Mutating a minibinder against a DUF6894 protein

The surface this binder covers is a shallow, partly hydrophobic patch between the target's strands and one of its helices, bordered by an acidic loop on one side and helical glutamates on the other. The target is a DUF6894 domain-containing protein from Pseudomonadota, and the binder is a helical protein of 92 residues. Every structure and outcome here is a computed prediction, not an experimental result.

Target sequence: MPLYFFDIYNDETTEDDNGIELADSEAALKRARAEAQNLAAESIREHGHLILDHRIVVRDGNGATIGEVRFDEAVEVRQSGGKSEPRRS

Starting binder sequence: MNLKQVKQKAKNLLYIARIHVADSDISGKEFLRQAEKIYNQSMEAVKKGDISEKHKKKFKKIVRKMIEGFVASGGRNADKLVDLFIRLIRKV

Predicted starting complex, target first:
Amino acid sequence: MPLYFFDIYNDETTEDDNGIELADSEAALKRARAEAQNLAAESIREHGHLILDHRIVVRDGNGATIGEVRFDEAVEVRQSGGKSEPRRS
Amino acid sequence: MNLKQVKQKAKNLLYIARIHVADSDISGKEFLRQAEKIYNQSMEAVKKGDISEKHKKKFKKIVRKMIEGFVASGGRNADKLVDLFIRLIRKV
Repeated sequence: MPLYFFDIYNDETTEDDNGIELADSEAALKRARAEAQNLAAESIREHGHLILDHRIVVRDGNGATIGEVRFDEAVEVRQSGGKSEPRRS
Repeated sequence: MNLKQVKQKAKNLLYIARIHVADSDISGKEFLRQAEKIYNQSMEAVKKGDISEKHKKKFKKIVRKMIEGFVASGGRNADKLVDLFIRLIRKV
């Protein structure tokens, strides 16, 4: 199984030196998204804020970046609409 | 690194460990290995940090207690241990 690394970019950049074997890149990005949601929730609880460009970057075993999950991608922020509000495209 | 940066680095190392053990029941041995790496990397950050000896001592004690908790639970309580660590280092 391929090796994937999860680097955290927030107030202190922290690289994953160990990595973990996962089935594919979609499995790796799914884990990164789940953790980004955890971090977003903790930031709100701890500080009452959310810094939208904080992110987790996924690298493969060759060092190539295969994707990233930013807080603004991990969390959906919506306004509730009235019952007569048009549907958005 | 100042105290705020050392705290964030230690939290980030825990977050990475949580990513690695997600959906896995190999948490005993692998989680212990991740905890040992967290301890070593956190101690390196403390060693290089411009922080007081009082804060270094508190930080080392909290990190050691976290590792003992991971070992005792076999990694089953990773989310709770991360939450506890965050609360304890906030007070440093």

On the target, Phe6 and Ile8 lie in a strand, the loop runs from Asn10 to Ile20, and the helical face presents Arg31, Glu35, Asn38, Leu39, Glu42 and Glu46. The binder lays its first helix across this surface, with additional contacts from its second and fourth helices. Each round applies mutations to the parent, the best design so far, and compares the two. All mutations are in the binder.

Round 1 makes I19F and V82I, and the predicted outcome is a large loss of binding. The parent's Ile19, in the first helix, packs against target Phe6, Arg31 and Glu35, while Val82 in the fourth only grazes target Glu42. The variant has no reliable pose. A phenyl ring may be too bulky for position 19, though neither mutation is tested alone.

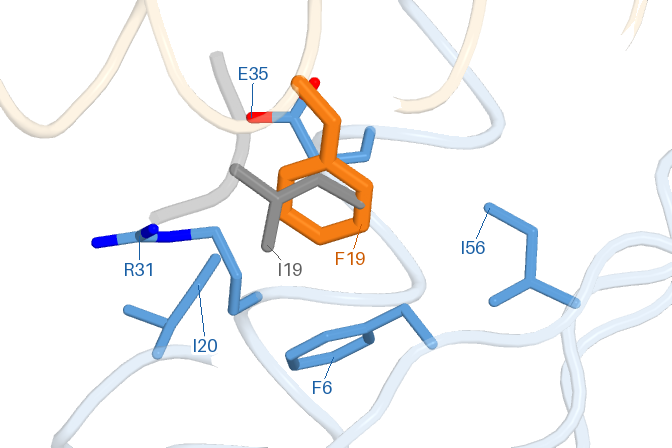
I19F beside target Phe6, Arg31 and Glu35, with the old side chain gray, the new one orange and target residues blue. Each close-up shows one of several predicted models, with close polar atoms joined by dashes; the description keeps to bonds found in a majority of the models.

In round 2, the binder bearing M1H, K9N, Y15M and R18N is predicted to stick far worse than the parent. The pose shifts, and His1 loses the contact with target Glu12. Along the first helix, Asn9 gives up a salt bridge to Glu12, Met15 a hydrogen bond to Glu42, and Asn18 the salt bridges to Glu35 and Glu42. Removing two positive charges that face an acidic surface is a plausible cost.

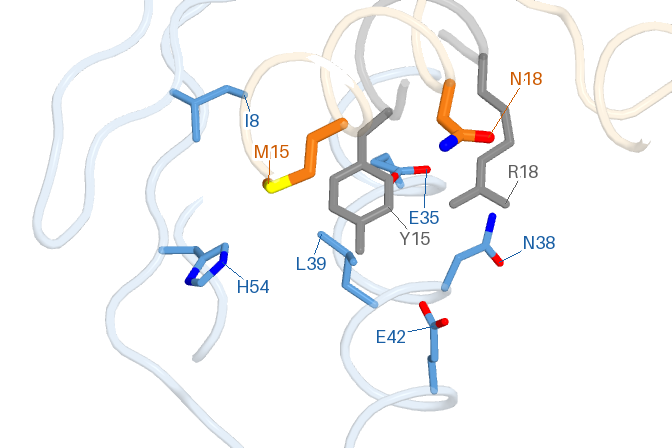
Y15M and R18N with target Ile8, Glu35, Leu39 and Glu42.

Round 3 combines Y15F, V21H, A22D and K37F, and predicted binding decreases. Phe15 packs along the target helix but leaves Ile8 and cannot hydrogen-bond to Glu42. Asp22, just past the binder's first helix, trades a backbone hydrogen bond to target Arg31 for a salt bridge. His21 still barely reaches Arg31, and Phe37 loses target Asn18. With the whole pose shifting, no single cause stands out.

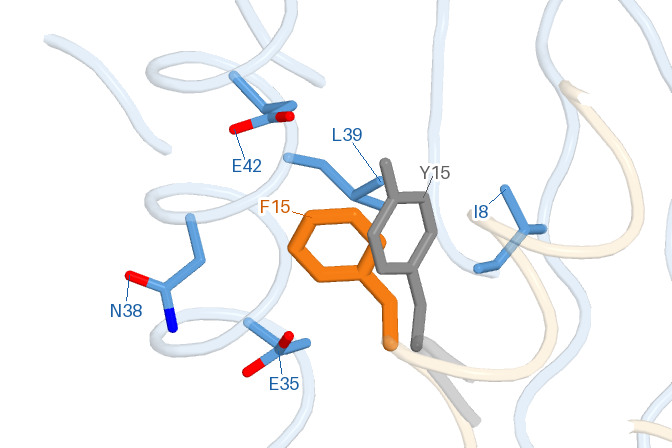
Y15F with target Ile8, Glu35, Asn38, Leu39 and Glu42.

Round 4 tries K9R and I16L, for a large predicted loss of binding. Arg9 keeps the salt bridge to target Glu12 but loses the lysine's contacts with Thr13 and Thr14. Leu16 retains target Ile8 and Asp16 and adds Phe6. However, binder Asn12 and Leu13 each lose a contact with the loop, suggesting that even conservative substitutions can disturb the fit there.

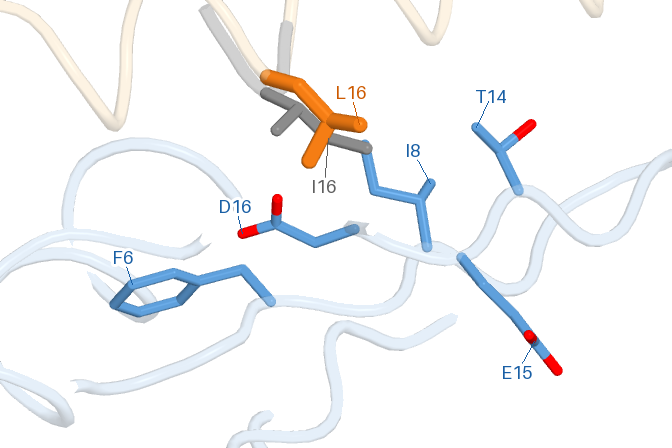
I16L with target Phe6, Ile8 and Asp16.

With Y15M, K37N, K65E and R90N in round 5, the binder is expected to hold far less well than the parent. Met15 touches target Glu35 and Leu39 but loses Ile8 and Glu42. Asn37 lets go of target Asn18, and Asn90, in the fourth helix, does not replace the salt bridge to Glu46. Position 65 has no steady contact before or after. The losses are too scattered to assign to one mutation.

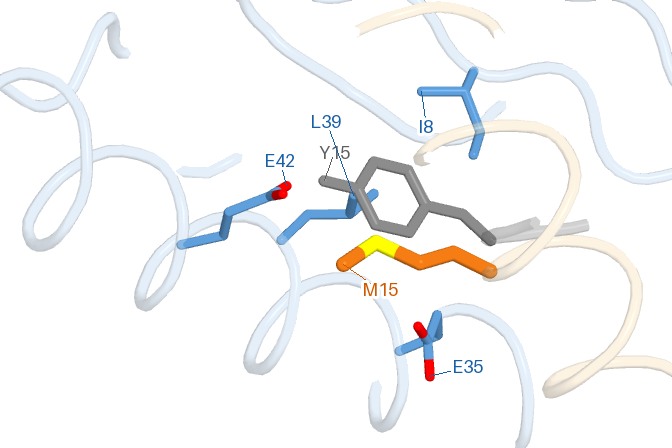
Y15M with target Ile8, Glu35, Leu39 and Glu42.

Round 6 pairs N12L with K37R, and predicted binding falls sharply. No dependable pose emerges. In the parent, binder Asn12 packs on target Ile8 and hydrogen-bonds to Asn10, Thr14 and the backbone of Glu12. Leucine is similar in size, but its side chain makes no hydrogen bonds. That seems a likelier cause than replacing Lys37, which only rests against target Asn18.

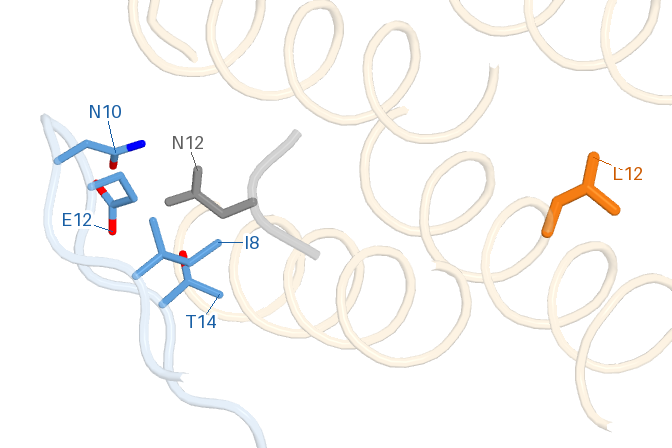
N12L laid onto the parent's pose, with target Ile8, Asn10, Glu12 and Thr14.

In round 7, the computed outcome of I16W and R90N is a large loss of binding. Trp16 touches target Asp16 but loses the isoleucine's packing on Ile8, and binder Lys9 and Asn12 lose their bonds to Glu12. Asn90 replaces the salt bridge to target Glu46 with a hydrogen bond. The large indole may be prying the first helix away from the loop.

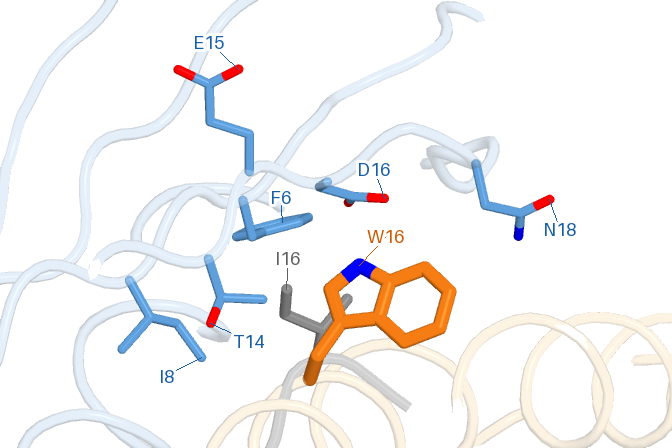
I16W with target Phe6, Ile8, Thr14 and Asp16.

The round 8 binder, bearing K9R, I19Y, R33E and Q34N, is predicted to stick far worse than the parent. Its placement is uncertain, so new contacts cannot be read. Binder Arg33 and Gln34, in the second helix, make little or no contact in the parent, whereas Lys9 and Ile19 make several. As in round 1, a ring at position 19 may crowd the space beside target Phe6.

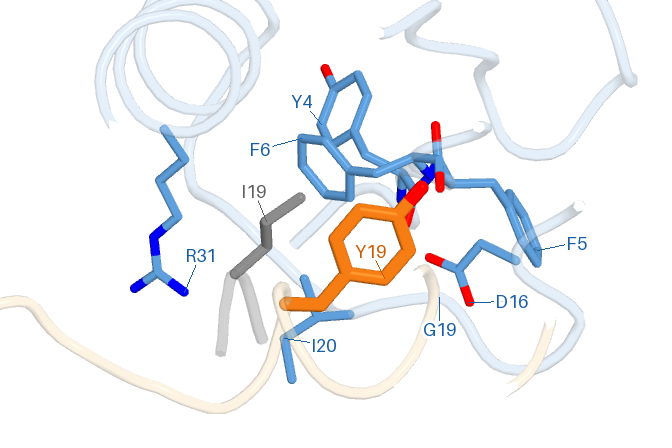
I19Y laid onto the parent's pose, with target Phe6, Ile20 and Arg31.

For N12L, Y15F, H20Y and Q34I in round 9, the predicted change in binding is a steep decrease. Again there is no trustworthy pose. Besides removing the hydrogen-bonding side chains of binder Asn12 and Tyr15, this set replaces His20, which bonds to target Asp16 and packs along Asn18, Gly19 and Ile20. Disturbing two polar anchors on the loop probably matters more than changing the peripheral Gln34.

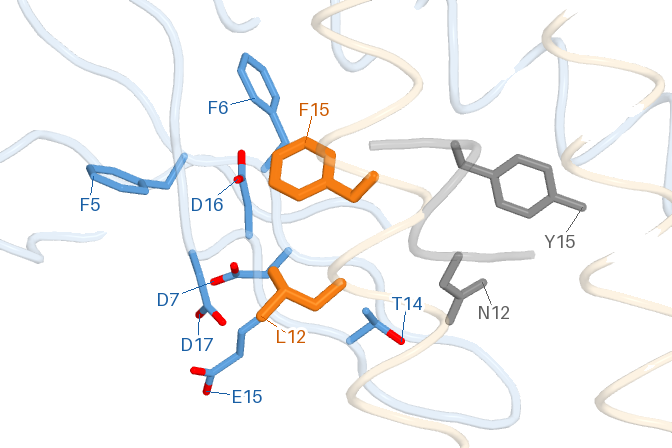
Y15F and N12L laid onto the parent's pose, with target Phe6, Thr14 and Asp16.

Round 10 makes Y15F and R18K, giving a predicted loss of binding. Phe15 lies against target Asn38, Leu39 and Glu42 but misses Ile8. Lys18 keeps the positive charge yet only packs on Glu35, forming neither of the arginine's salt bridges. Binder Lys9 and Arg90 lose theirs too. Arginine's longer reach and broad charged tip may suit position 18 better.

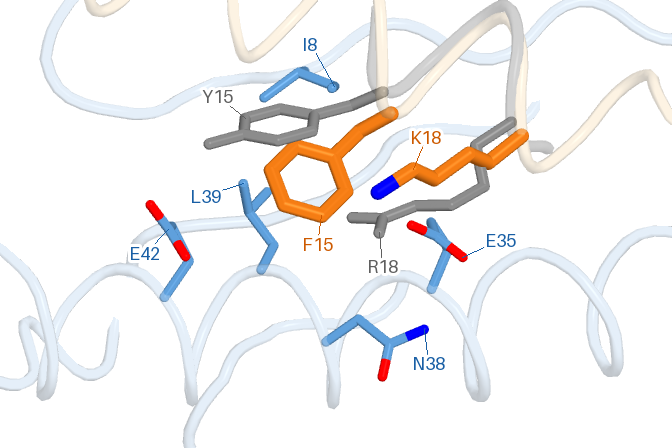
Y15F and R18K with target Glu35, Asn38, Leu39 and Glu42.

In round 11, a binder with Y15R and K37R is modelled as binding less well than the parent. Arg15 keeps the packing on target Ile8 and Leu39 and forms a salt bridge to Glu42, while Arg37 loses target Asn18. Binder Gln8, Lys9 and Arg18 each shed a contact. The new charge pair evidently fails to compensate, perhaps because a flexible chain fills the hydrophobic patch less well than a ring.

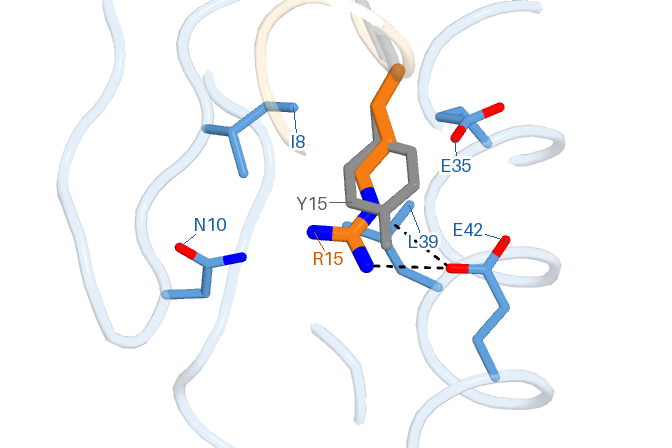
Y15R with target Ile8, Leu39 and Glu42.

Round 12 introduces Q5R and A22G, and computed binding drops steeply. Arg5, early in the first helix, turns a glancing contact with target Glu12 into a salt bridge. Gly22 loses the alanine's backbone hydrogen bond to target Arg31, and binder Tyr15 slips off Ile8. Glycine's flexibility may loosen this end of the helix, although the two mutations cannot be separated.

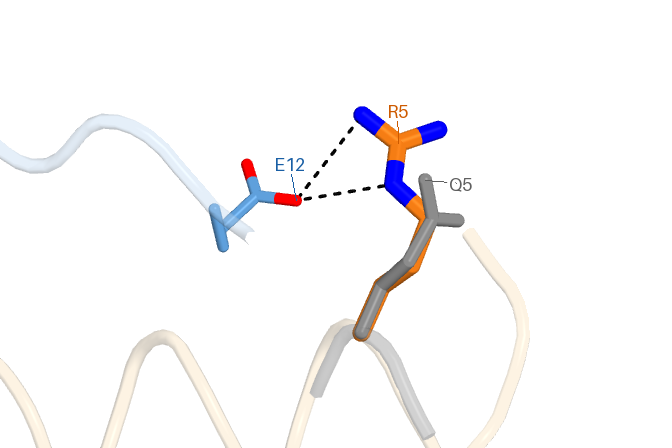
Q5R with target Glu12.

Round 13 tests Y15F and Q34L, and the predicted outcome is a gain in binding. Phe15 gives up the hydrogen bond to target Glu42 but packs broadly on Ile8, Glu35, Asn38, Leu39 and Glu42. Leu34 has no steady contact, where glutamine only brushed target Asn18. Unlike in rounds 3 and 10, the ring keeps Ile8, which may help offset salt bridges lost by binder Lys9 and Arg18. Neither mutation can take sole credit, and both pass into the new parent.

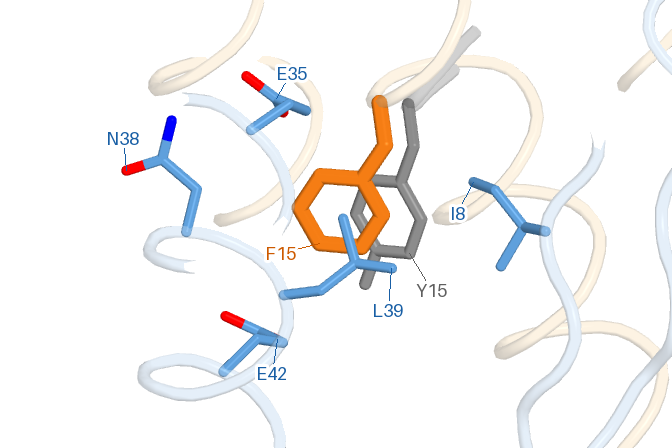
Y15F with target Ile8, Glu35, Asn38, Leu39 and Glu42.

In round 14, the binder bearing F15V, R18G, I19M and R90M is predicted to stick far worse than this parent. Val15 no longer reaches target Asn38 or Glu42, and Gly18 gives up Glu35 and Asn38. Met19 keeps most contacts but stops packing on Arg31. Met90 loses the salt bridges that Arg90 now makes to Glu42 and Glu46. Together they probably leave too little covering the target helix.

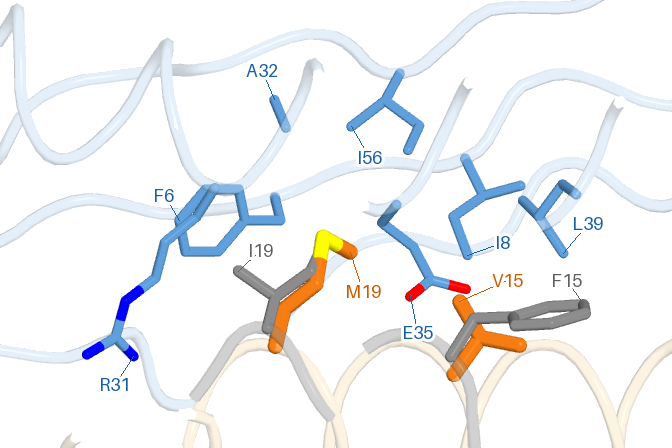
I19M and F15V with target Phe6, Ile8, Arg31, Glu35 and Leu39.

Round 15 applies F15R and R90L, with a large decrease in predicted binding. Arg15 packs on target Ile8, Glu35 and Leu39 and pairs with Glu42, but loses Asn38. Leu90 touches Glu46 with no polar bond, and binder Gln5 and Gln8 lose contacts with the loop. As in round 11, a salt bridge from position 15 appears to be a poor exchange for the ring.

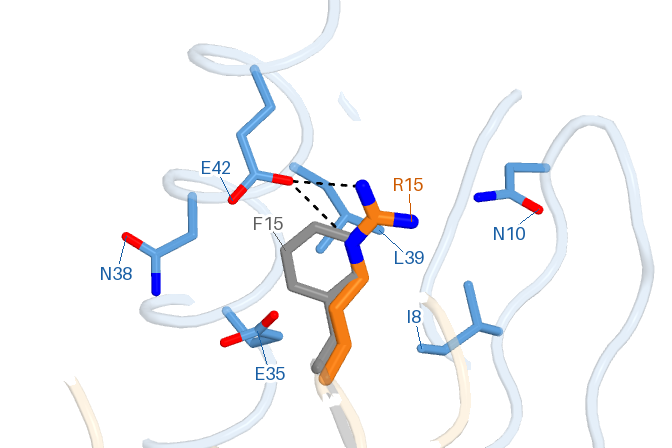
F15R with target Ile8, Glu35, Leu39 and Glu42.

In round 16, the computed outcome of D23G, K37S, I86V and R90N is a gain in binding. Gly23 removes a negative charge from a binder loop and just touches target Arg31. Ser37 swaps a salt bridge to target Asp17 for a hydrogen bond to Asn18. Val86 packs on Glu42, which the isoleucine only grazed. Asn90 hydrogen-bonds to Glu42 and Glu46 and avoids the arginine's proximity to positively charged target Arg45. Since R90N also appears in the predicted losses of rounds 5 and 7, any benefit may depend on its company. All four mutations carry forward.

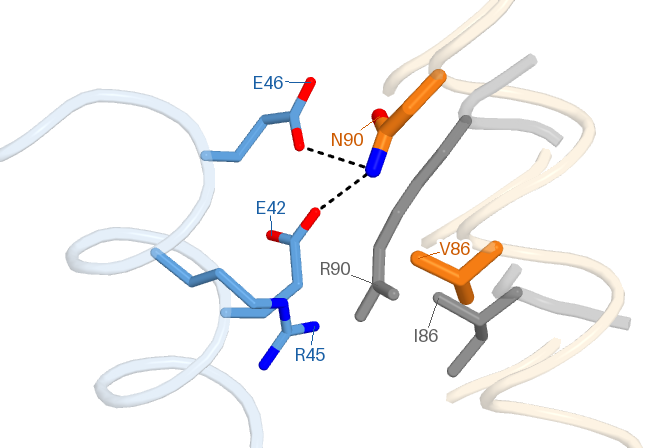
R90N and I86V with target Glu42, Arg45 and Glu46.

With K11Q and N12Y in round 17, the binder is expected to stick far worse than the parent. It has no reliable pose. Gln11 cannot make the lysine's salt bridge to target Glu42, and Tyr12 puts a bulky ring where asparagine bonds to the loop. Every variant replacing binder Asn12 ends up without a settled pose, which points to that position, though it is never changed alone.

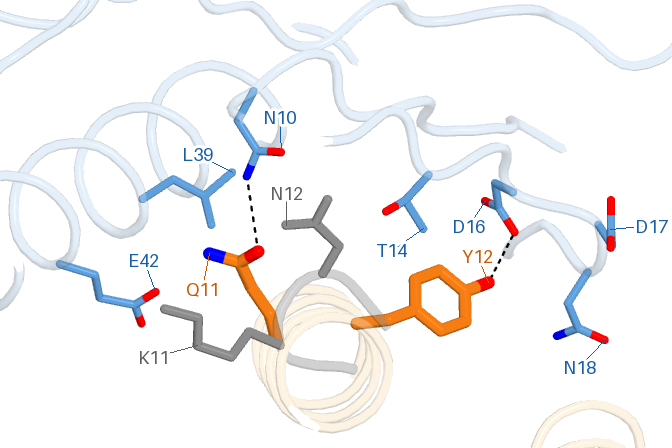
N12Y and K11Q with target Asn10, Thr14 and Glu42.

The best design overall comes from round 16 and carries Y15F, D23G, Q34L, K37S, I86V and R90N. It is predicted to bind far better than the starting design, with a confidently modelled interface in which Leu34 now packs on target Asn18.

Final binder sequence: MNLKQVKQKAKNLLFIARIHVAGSDISGKEFLRLAESIYNQSMEAVKKGDISEKHKKKFKKIVRKMIEGFVASGGRNADKLVDLFVRLINKV

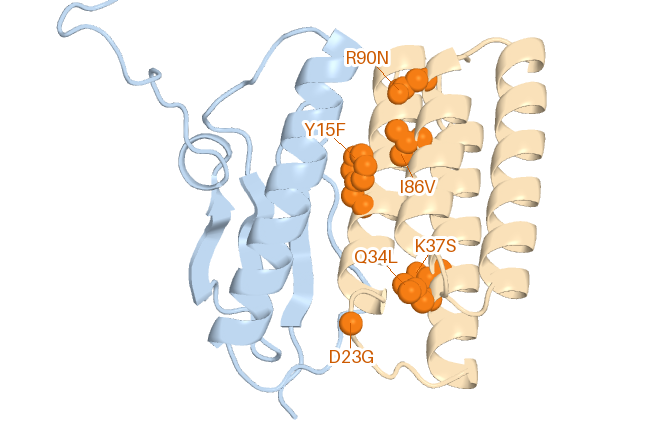
The final complex, with the target pale blue, the binder pale orange and side chains that differ from the start as orange spheres.

Against this target, the predictions favor a first helix that fits closely. At the target loop, they keep the small, hydrogen-bonding binder Asn12, with Lys9 alongside and His20 bonded to target Asp16. Over target Phe6, Ile8 and Leu39, they favor isoleucines at binder positions 16 and 19 and an aromatic ring at 15, ideally spanning from Ile8 to the helix. Binder Arg18 and Lys11 supply positive charges for target Glu35 and Glu42, while the backbones of Ile19, His20 and Ala22 hold target Arg31. At the edges, the best design uses short side chains: Ser37 for target Asn18, and Val86 and Asn90 for Glu42 and Glu46.

Because the mutations come in groups, the cautions are inferences. The predictions disfavor leucine or tyrosine at binder position 12, large rings at 16 or 19, loss of the ring at 15 or the arginine at 18, and glycine at 22. Despite the target's acidity, they do not favor adding a salt bridge at the expense of packing and hydrogen bonds already in place.